Editing an antibody Fv against a VRR-NUC domain-containing protein

A tyrosine stands out on one strand of the target, a VRR-NUC domain-containing protein, with a helix rich in acidic side chains a little further along the chain. The binder is an antibody Fv made of a VH and a VL domain. Every structure and outcome here is computed, and none is measured.

Target sequence: MREAVVENKLRNATKQRGGIALKFTSPGLAGVPDRLIILPGEKYAFVEVKRPGGKTRPIQKIRHQQLRNLGCKVYILDHPDNITDILNEIQAV

Starting design: VH: EVQLVQSGAEVKKPGSSVKVSCKASGGDFINYRYSWVRQAPGQGLEWMGGISPTLGTTNYAQKFQGRVTITADESTSTAYMELSSLRSEDTAVYYCARYGLQGDSSISWGQGTLVTVSS VL: NFMLTQPHSVSESPGKTVTISCTRSSGNIGDNSVYWYQQRPGSAPTTVIYRNTNRPSGVPDRFSGSIDSSSNSASLTISGLKTEDEADYYCQSNDYSRRLSVFGGGTKLTVL

Here is the predicted structure of the unmutated complex.
Amino acid sequence: MREAVVENKLRNATKQRGGIALKFTSPGLAGVPDRLIILPGEKYAFVEVKRPGGKTRPIQKIRHQQLRNLGCKVYILDHPDNITDILNEIQAV
Amino acid sequence: EVQLVQSGAEVKKPGSSVKVSCKASGGDFINYRYSWVRQAPGQGLEWMGGISPTLGTTNYAQKFQGRVTITADESTSTAYMELSSLRSEDTAVYYCARYGLQGDSSISWGQGTLVTVSS
Amino acid sequence: NFMLTQPHSVSESPGKTVTISCTRSSGNIGDNSVYWYQQRPGSAPTTVIYRNTNRPSGVPDRFSGSIDSSSNSASLTISGLKTEDEADYYCQSNDYSRRLSVFGGGTKLTVL
């Protein structure tokens, strides 16, 4: 299964909940997560999308920890079966 | 390869507290959820609560609210469950379980910790 | 809160098929993941089904999980029963809005 399939399913599931899955980039700061998920009620999190079995690169781990230290939520999504649980967690906060 | 190794059996007096540890190996500790489940002799599995290190949140079953505290220490890859004001009916095997939002998302179980509460 | 109801016991002969039900009292069974655990006497539980239908590595394909929205239930089906399948089986599901989890009461499977 390709990363694009996982990402497209994430976008669709986010939209079904009334949210948006923004592409997230930061020129000049490597390793930021691929997506910023925003759900109704100011519920948000960053999501790093991987193909199944894909690993988090060292620079990504550093960046994810930096974001978590600031109070942000960062998820790793490597299979569409995990999408519902991730979105449920974001919404429940 | 995931292993969850729990602390050893304990014998406690009524009114005291117990703290059970669950050390995880394999995977990135923060990417998983940790639950505590107990089983009284001859009884079924009972969910006590859990922790999401990613969210920094804990959740407890209503029955244990106020008596249970679940924590996690990322530096040692260890989850903890502390149960206070112990009674004889708290005699049970206490399990930790791990599941994640990454990979195949299967649930791993610790070996269990027998806690006996007696006079 | 909600409850998950399982039959107390089921039995069947080696080689046959058994189905263990797990009925949710409130909320939709299909809105939350269902997990199935096997527990042999004196042992910790092990996972045989996660997220409704998936088998962990090492679990035989004769174990399968399903959801029936019309009866608001999940089922664990074990085909080609073997004597080593004799164990207690538990279902588990969640309430994500309240961030709670619930186990079924357990089913003792006897293979005669």
């Amino acid at each position: 299964m390709r990363e694009a399939v996982v990402e497209n399913k994430l976008r669709n599931a986010t939209k079904q909940r009334g949210g948006i899955a923004l592409k997230f980039t930061s020129p000049g700061l490597a390793g930021v997560p691929d997506r910023l998920i925003i759900l109704p009620g100011e519920k948000y999190a960053f999501v790093e999308v991987k193909r199944p079995g894909g690993k988090t690169r060292p620079i990504q781990k550093i960046r994810h920890q930096q974001l978590r230290n600031l109070g942000c939520k960062v998820y790793i999504l490597d299979h569409p079966d995990n999408i519902t649980d991730i979105l449920n967690e974001i919404q429940a906060v | 390869e995931v292993q969850l190794v729990q602390s050893g059996a304990e014998v406690k007096k009524p009114g005291s507290s117990v703290k059970v540890s669950c050390k995880a190996s394999g995977g990135d500790f923060i990417n998983y959820r940790y639950s505590w489940v107990r089983q009284a002799p001859g009884q079924g599995l009972e969910w006590m609560g859990g922790i999401s290190p990613t969210l920094g949140t804990t959740n407890y079953a209503q029955k244990f609210q106020g008596r249970v505290t679940i924590t996690a220490d990322e530096s040692t890859s260890t989850a903890y469950m502390e149960l206070s004001s112990l009674r004889s009916e708290d005699t049970a095997v206490y399990y930790c379980a791990r599941y994640g939002l990454q990979g195949d998302s299967s649930i791993s179980w610790g070996q269990g910790t027998l806690v006996t509460v007696s006079s | 809160n909600f409850m998950l109801t399982q039959p107390h016991s089921v039995s069947e002969s080696p080689g046959k098929t058994v189905t263990i039900s797990c009925t949710r009292s409130s909320g939709n069974i299909g809105d939350n993941s269902v997990y199935w655990y096997q527990q042999r006497p004196g042992s910790a539980p092990t996972t045989v089904i996660y997220r409704n239908t998936n088998r962990p590595s090492g679990v035989p394909d004769r174990f399968s999980g399903s959801i029936d929205s019309s009866s608001n239930s999940a089922s664990l089906t074990i085909s080609g029963l073997k004597t080593e399948d004799e164990a207690d089986y538990y279902c588990q599901s969640n309430d994500y809005s309240r961030r709670l989890s619930v186990f079924g009461g357990g089913t003792k499977l006897t293979v005669l």

Numbering runs sequentially along each chain and follows no antibody scheme. Binder residues carry the prefix VH or VL, and residues without a prefix belong to the target. Each round applies script-chosen edits to the working design, meaning the best so far, and is compared with it.

Round 1 makes VH L55R in CDR-H2 and VL Y96S in CDR-L3. The starting design has no reliable placement on the target, so neither old residue has contacts to describe. The variant keeps roughly the same predicted affinity. It cannot be placed reliably either, and the starting design remains the working design.

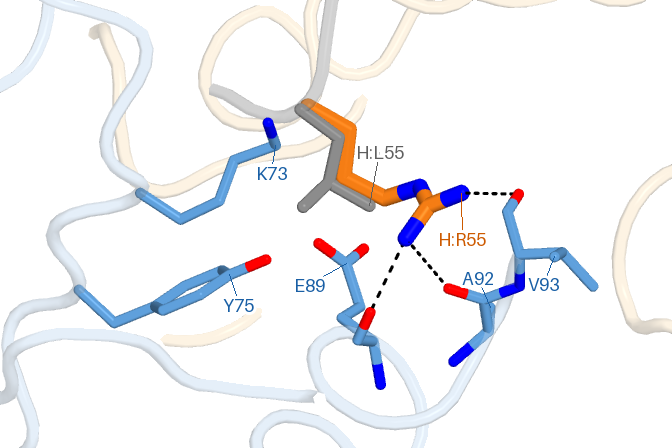
VH L55R near target Lys73, Tyr75 and Glu89, with the old side chain in gray, the new one in orange and target residues in blue. Each close-up shows one of several predicted models, with close polar atoms joined by dashes; the text goes by what most predictions agree on, which may be fewer bonds.

Round 2 makes VH T58A in CDR-H2 and VH D104P in CDR-H3, again with no known contacts for the old residues. Predicted binding is improved, and both edits are carried forward. The Fv now settles into a definite pose, though neither new residue touches the target consistently. Removing a negative charge near an acidic surface may help, as may stiffening the loop with proline, but the edits cannot be credited separately.

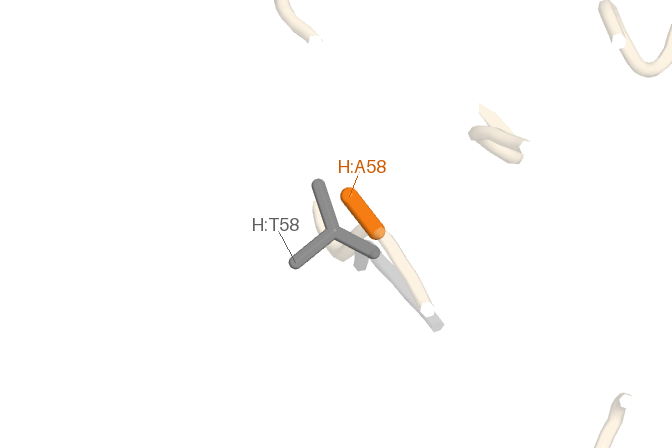
VH T58A, with no target residue near enough to be drawn.

Round 3 makes VH D28L and VH I30Y in CDR-H1, where the aspartate rests against Ile76 and the isoleucine against Arg68. Introduce the pair and the result is no real shift in predicted binding, so neither is kept. VH Leu28 has no lasting contact, while VH Tyr30 lies against Arg68 and hydrogen bonds to it. The loss and gain may cancel, or both positions may matter little.

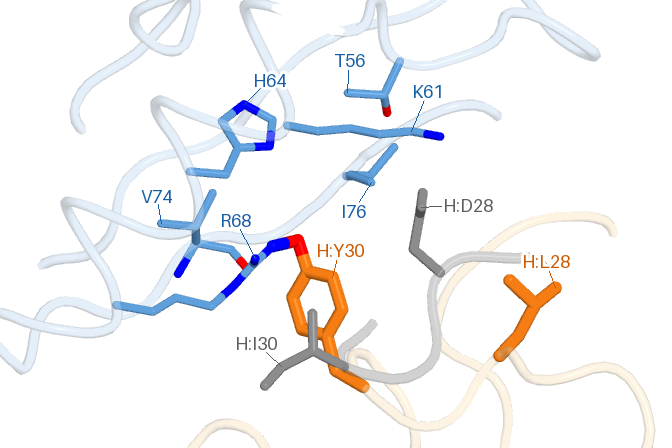
VH I30Y and VH D28L with target residues including His64, Arg68 and Ile76.

Round 4 makes VH L55F and VH L101I. VH Leu55 touches Lys73, Glu89 and Val93, and VH Leu101, in CDR-H3, sits among Tyr75, Asp85 and Ile86. What these edits do is reduce predicted binding, and they are dropped. The variant has no dependable pose. Both replacements are hydrophobic, so shape is the likelier problem: isoleucine branches closer to the backbone than leucine, and phenylalanine is bulkier.

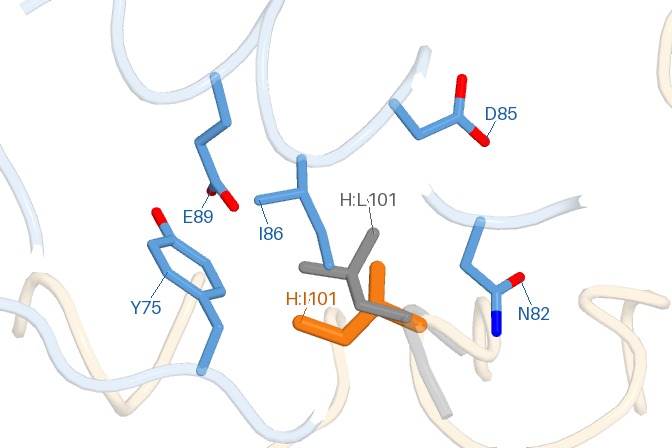
VH L101I among target Tyr75, Asp85, Ile86 and Glu89.

Round 5 makes VH D28R, VH L101T, VH G103A and VL R51L. VH Asp28 touches Ile76, VH Leu101 lies between Tyr75 and the acidic helix, and the backbone of VH Gly103 hydrogen bonds to Asp78 and Asn82. VL Arg51, in CDR-L2, bonds to Asn82 and the Asp81 backbone and forms a salt bridge with Asp85. The variant is predicted to bind far more loosely than the working design and is discarded. No trustworthy pose remains. Losing both a hydrophobic contact and a salt bridge is a plausible cause.

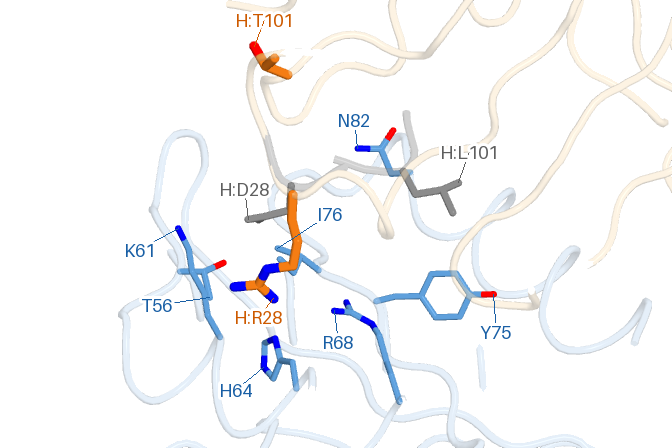
VH L101T and VH D28R, laid onto the earlier design's pose, with target Arg68, Tyr75, Ile76 and Asn82.

Round 6 makes VH I30E, VH L55K, VH L101Y and VH Q102L. VH Ile30 touches Arg68, VH Gln102 touches Ile76, and each leucine reaches both strand and helix. The variant loses a great deal of predicted affinity and is set aside. Its placement is too uncertain to show contacts. Tyrosine may be too large for the space VH Leu101 fills, although the other edits could share the blame.

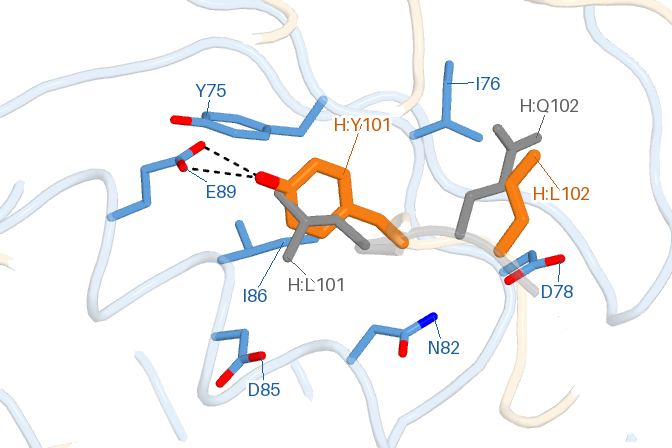
VH L101Y and VH Q102L with target Tyr75, Ile76, Asn82 and Asp85.

Round 7 makes VH I30D and VH L55P, replacing the isoleucine beside Arg68 and the leucine beside Lys73, Glu89 and Val93. Predicted binding is more or less preserved, and the working design stays. Neither new residue holds a contact. VH Ser52 loses its hydrogen bond to Glu89, VH Thr54 leaves Lys73 and Tyr75, and VL Arg99 approaches the like charge of Lys73. The contacts do not explain why this costs so little, but neither old side chain appears essential.

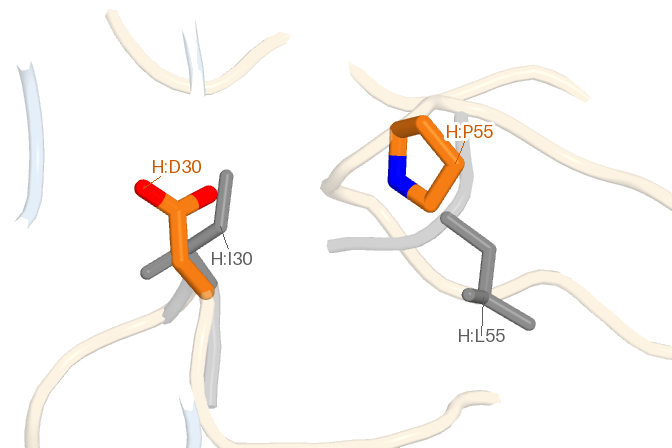
VH L55P and VH I30D, with the old binder laid onto the new pose and no target residue near enough to be drawn.

Round 8 makes VH T54D and VH L101N. The CDR-H2 threonine leans on Lys73 and Tyr75, and the leucine on Tyr75, Asp85 and Ile86. Introduce these edits and the result is a steep decline in predicted binding, so both are dropped. The Fv no longer finds a clear position. Strongly polar side chains probably suit the surface around the Tyr75 ring poorly, since burying them means giving up water.

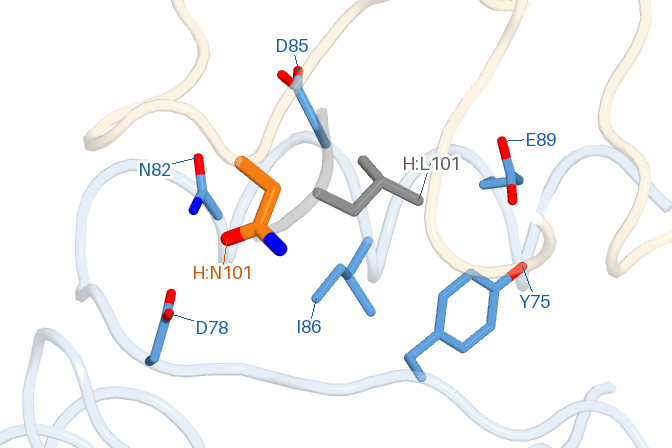
VH L101N, laid onto the earlier design's pose, with target Tyr75, Asp85 and Ile86.

Round 9 makes VH N31Q and VL N94S. VH Asn31, in CDR-H1, lies along Tyr75 and Ile76 and hydrogen bonds to the Ile76 backbone, while VL Asn94, in CDR-L3, has no regular partner. What the pair does is boost predicted binding, and both join the working design. VH Gln31 keeps those contacts and also bonds to the Val74 backbone. VL Ser94 stays off the target, and VH Leu55 lets go of Val93. Glutamine's longer reach toward the strand is a plausible reason, though it is not tested alone.

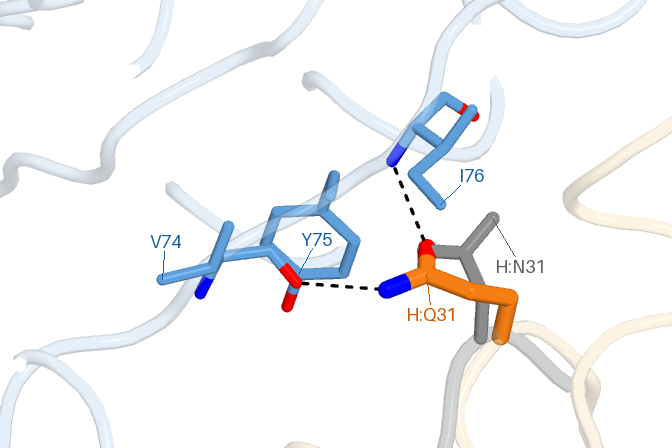
VH N31Q beside target Val74, Tyr75 and Ile76.

Round 10 makes VH T54V and VH G100P. The threonine contacts Lys73 and Tyr75, and the CDR-H3 glycine only grazes Asn82 and Asp85. The variant is predicted to bind more tightly than the working design and replaces it. Each new residue keeps its predecessor's contacts, while VL Arg51 settles against Asn82 and VH Ser105 loses its hydrogen bond there. Valine swaps a hydroxyl for a methyl, which may better suit the Tyr75 ring and the hydrocarbon stem of Lys73. Proline may also steady the loop.

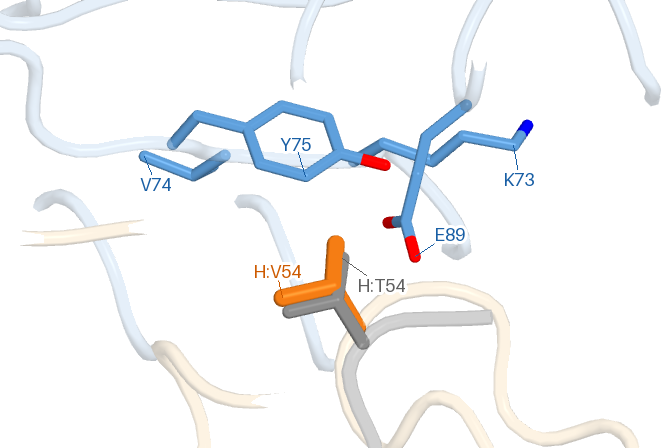
VH T54V with target Lys73, Val74, Tyr75 and Glu89.

Round 11 makes VH Q31N and VH P104S. The glutamine touches Tyr75 and Ile76 and bonds to the strand's backbone, and the proline now rests on His79. The variant roughly keeps its predicted affinity and is not adopted. VH Ser104 still meets His79, but VH Asn31 only touches Ile76, without the backbone bonds. The contacts do not account for the even outcome.

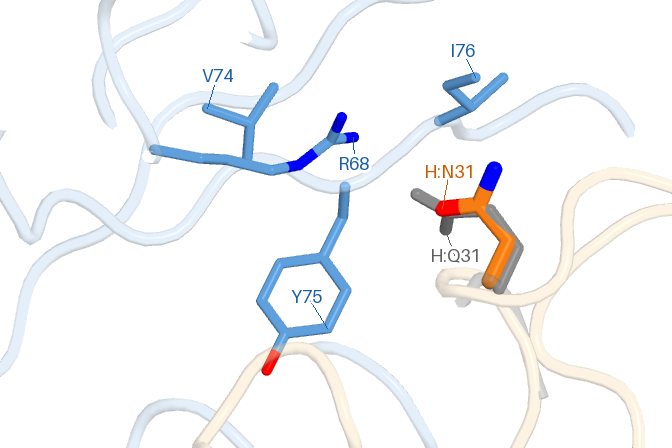
VH Q31N with target Arg68, Val74, Tyr75 and Ile76.

Round 12 makes VH S52R and VH G103I. The CDR-H2 serine hydrogen bonds to Glu89, and the glycine backbone to Asp78 and Asn82. Predicted binding is severely impaired, and the edits are dropped. There is no credible pose to inspect. Arginine may not fit in the serine's place despite its complementary charge, or branched isoleucine may distort CDR-H3.

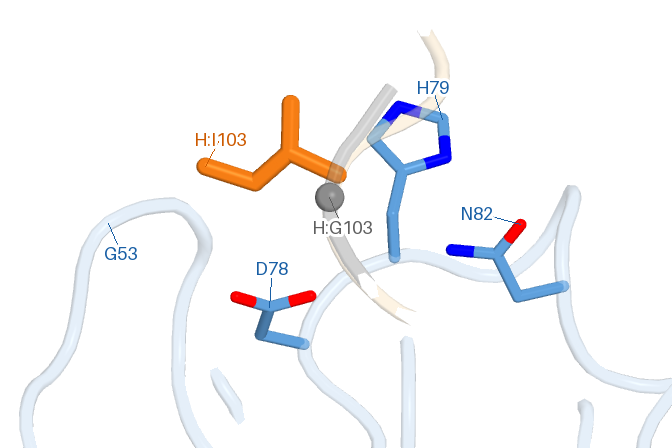
VH G103I near target Asp78, His79 and Asn82.

Round 13 makes VH V54I and VH G103R, replacing the valine on Lys73 and Tyr75 and the glycine bonded to Asp78 and Asn82. Introduce them and predicted binding hardly shifts, so the working design stays. VH Ile54 keeps the valine's partners. VH Arg103 retains the backbone bond to Asp78, but not to Asn82, and lies against Asp78 and His79, while VH Pro104 leaves His79. VH Ser105 bonds to Asn82, and VH Glu74 gains a salt bridge with Arg68. These exchanges seem to balance, and VH position 103 evidently has room for a long, flexible side chain.

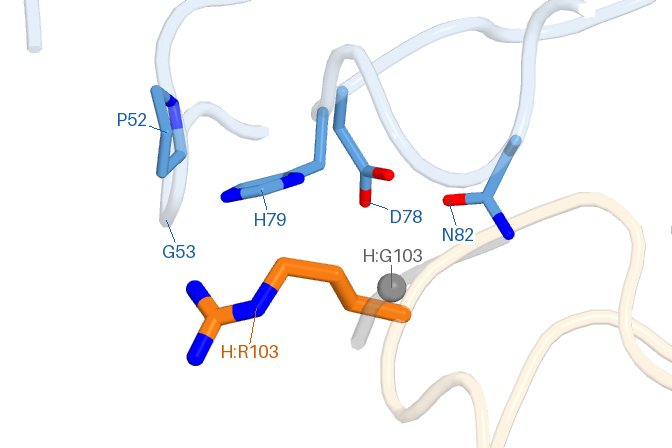
VH G103R near target Pro52, Asp78, His79 and Asn82.

Round 14 makes VL R51K and VL S97R. The arginine engages Asp81, Asn82 and Asp85, and the CDR-L3 serine has no stable contact. What these edits do is raise predicted affinity, and both are kept. VL Lys51 still touches Asp81, bonds to Asn82 and pairs with Asp85, but gives up the Asp81 backbone bond. VL Arg97 brushes Gln91. Elsewhere, VL Ser33 gains a hydrogen bond to Asp85, VL Tyr96 reaches Gln91, and VH Gln31 loses its bond to Val74. The benefit may come from VL sitting better along the helix, through either edit.

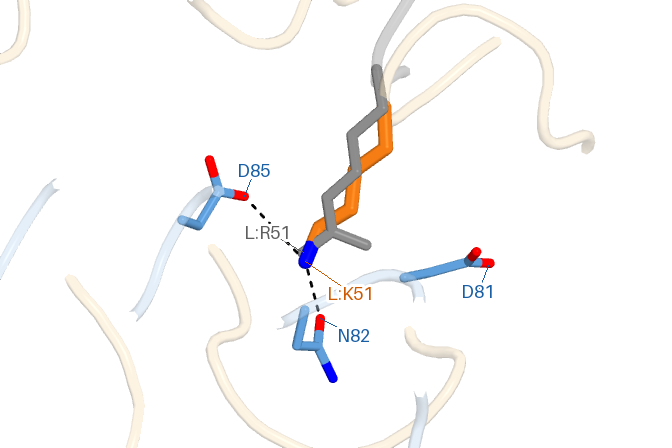
VL R51K facing target Asp81, Asn82 and Asp85.

Round 15 makes VH Y32P, VH R33K, VH Q102S and VL R98I. VH Arg33, in CDR-H1, lies against Glu89, and VH Gln102 skims Ile76, Asp78 and Asn82, while the others have no persistent contact. The variant gains predicted affinity and becomes the working design. VH Lys33 forms a salt bridge with Glu89, VH Ser102 remains marginal, and VH Pro32 and VL Ile98 stay off the target. VH Leu101 trades Tyr75 for Glu89, VH Leu55 leaves Glu89, and VH Ile30 eases away from Arg68. The salt bridge is the most visible explanation, though no edit is isolated.

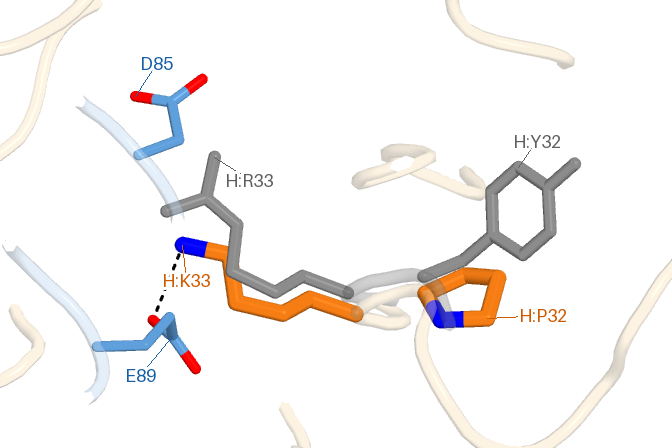
VH R33K and VH Y32P with target Asp85 and Glu89.

Round 16 makes VH Q31F and VL Y96D. The glutamine touches Tyr75 and Ile76 and bonds to the Ile76 backbone, and the tyrosine covers Asn88 and Gln91. Predicted binding is greatly impaired, and neither edit is kept. VH Phe31 lies along Val74, Tyr75 and Ile76 without a hydrogen bond. VL Asp96 bonds to Asn88 but sits near the negative Asp85. VH Ser52 and VH Val54 lose their contacts, and VL Arg99 nears Lys73. Charge repulsion and the lost contacts probably outweigh VH Leu101 regaining Tyr75 and a new backbone bond between VL Arg97 and Val93.

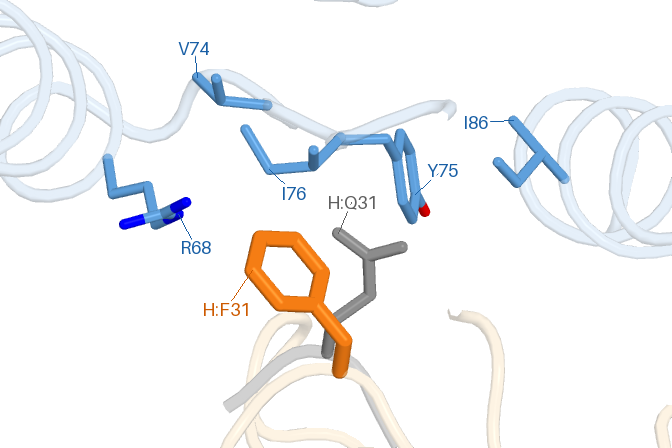
VH Q31F with target residues including Val74, Tyr75 and Ile76.

Round 17 makes VH Q31N and VL K51R, restoring starting residues in place of the glutamine on Tyr75 and Ile76 and the lysine on Asp81, Asn82 and Asp85. Introduce them and predicted binding falls sharply, so both are dropped. VH Asn31 leaves the strand to bond with Arg68, while VL Arg51 keeps the lysine's partners. VH Ser52 loses Glu89, and VH Leu101 regains Tyr75. Leaving the strand may be the cost, but VH Q31N is tolerated in round 11, so any such effect seems to depend on the accompanying residues.

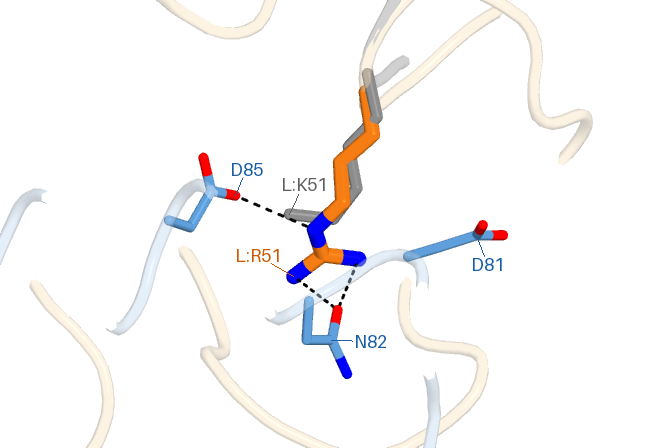
VL K51R facing target Asp81, Asn82 and Asp85.

Round 18 makes VH I30E, VH P100N, VL D31Y and VL R99M. VH Ile30 and VH Pro100 lightly touch Arg68 and Asn82, respectively. The backbone of VL Asp31, in CDR-L1, bonds to Asn88, and VL Arg99, in CDR-L3, rests on Ala92. What these edits do is cut predicted binding heavily, and they are discarded. VL Tyr31 only grazes Asn88, VL Met99 keeps Ala92, and the new VH residues remain peripheral. VH Val54 leaves Lys73, VH Leu55 gains a backbone bond to Lys73 and contact with Glu89, and VH Leu101 moves from Glu89 to Tyr75. The lost Asn88 bond and a more flexible CDR-H3 may contribute, but the contacts do not fully explain so large a drop.

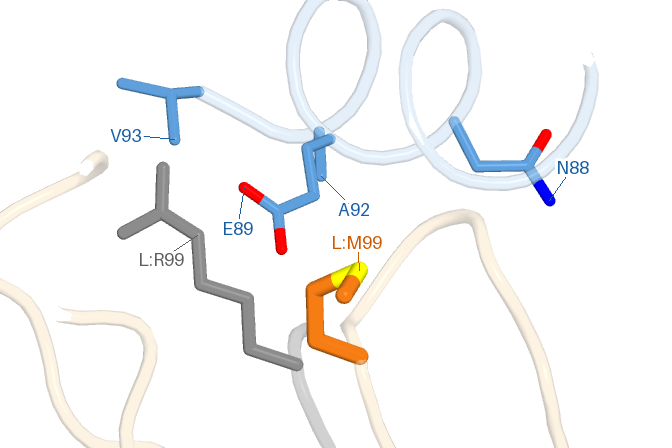
VL R99M near target Asn88, Glu89, Ala92 and Val93.

The best design overall comes from round 15. It is predicted to bind far better than the start, and its interface is modelled with confidence. It carries N31Q, Y32P, R33K, T54V, T58A, G100P, Q102S and D104P in VH, and R51K, N94S, S97R and R98I in VL.

Final design: VH: EVQLVQSGAEVKKPGSSVKVSCKASGGDFIQPKYSWVRQAPGQGLEWMGGISPVLGTANYAQKFQGRVTITADESTSTAYMELSSLRSEDTAVYYCARYPLSGPSSISWGQGTLVTVSS VL: NFMLTQPHSVSESPGKTVTISCTRSSGNIGDNSVYWYQQRPGSAPTTVIYKNTNRPSGVPDRFSGSIDSSSNSASLTISGLKTEDEADYYCQSSDYRIRLSVFGGGTKLTVL

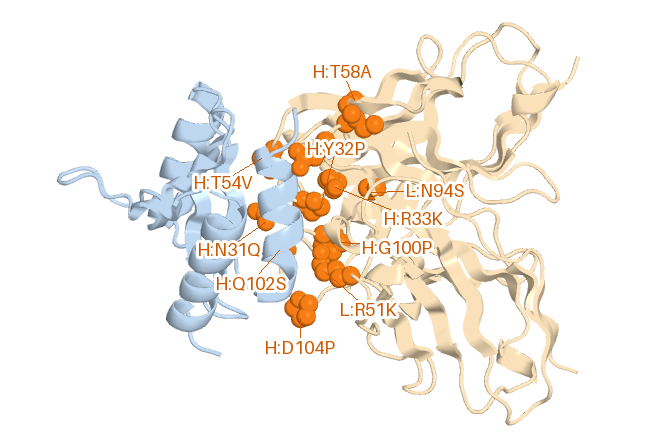
The whole final complex, with the target in pale blue, the binder in pale orange and side chains that differ from the start as orange spheres.

Because the edits always come in groups, the preferences at single positions are inferences. Along the acidic helix, the predictions favor positive charge supported by small hydrogen bond donors: VL Lys51 and VL Ser33 at Asp85, and VH Lys33 and VH Ser52 at Glu89. Along the strand, they favor VH Gln31, long enough to bond to the backbone, and a compact hydrophobic residue such as valine or isoleucine at VH position 54, against Lys73 and Tyr75. They also favor keeping VH Leu101, since every variant that replaces it fares worse. The interface is completed by VL Tyr96 over Asn88 and Gln91, VH Pro104 on His79, and backbone hydrogen bonds from VH Gly103 and VL Asp31.

The predictions leave some freedom at VH positions 28, 30 and 55, and accept arginine at VH position 103. They weigh against variants that put aspartate at VH position 54 or VL position 96, place a large side chain at VH position 52, or replace the amide at VH position 31 with a ring that cannot hydrogen bond to the strand.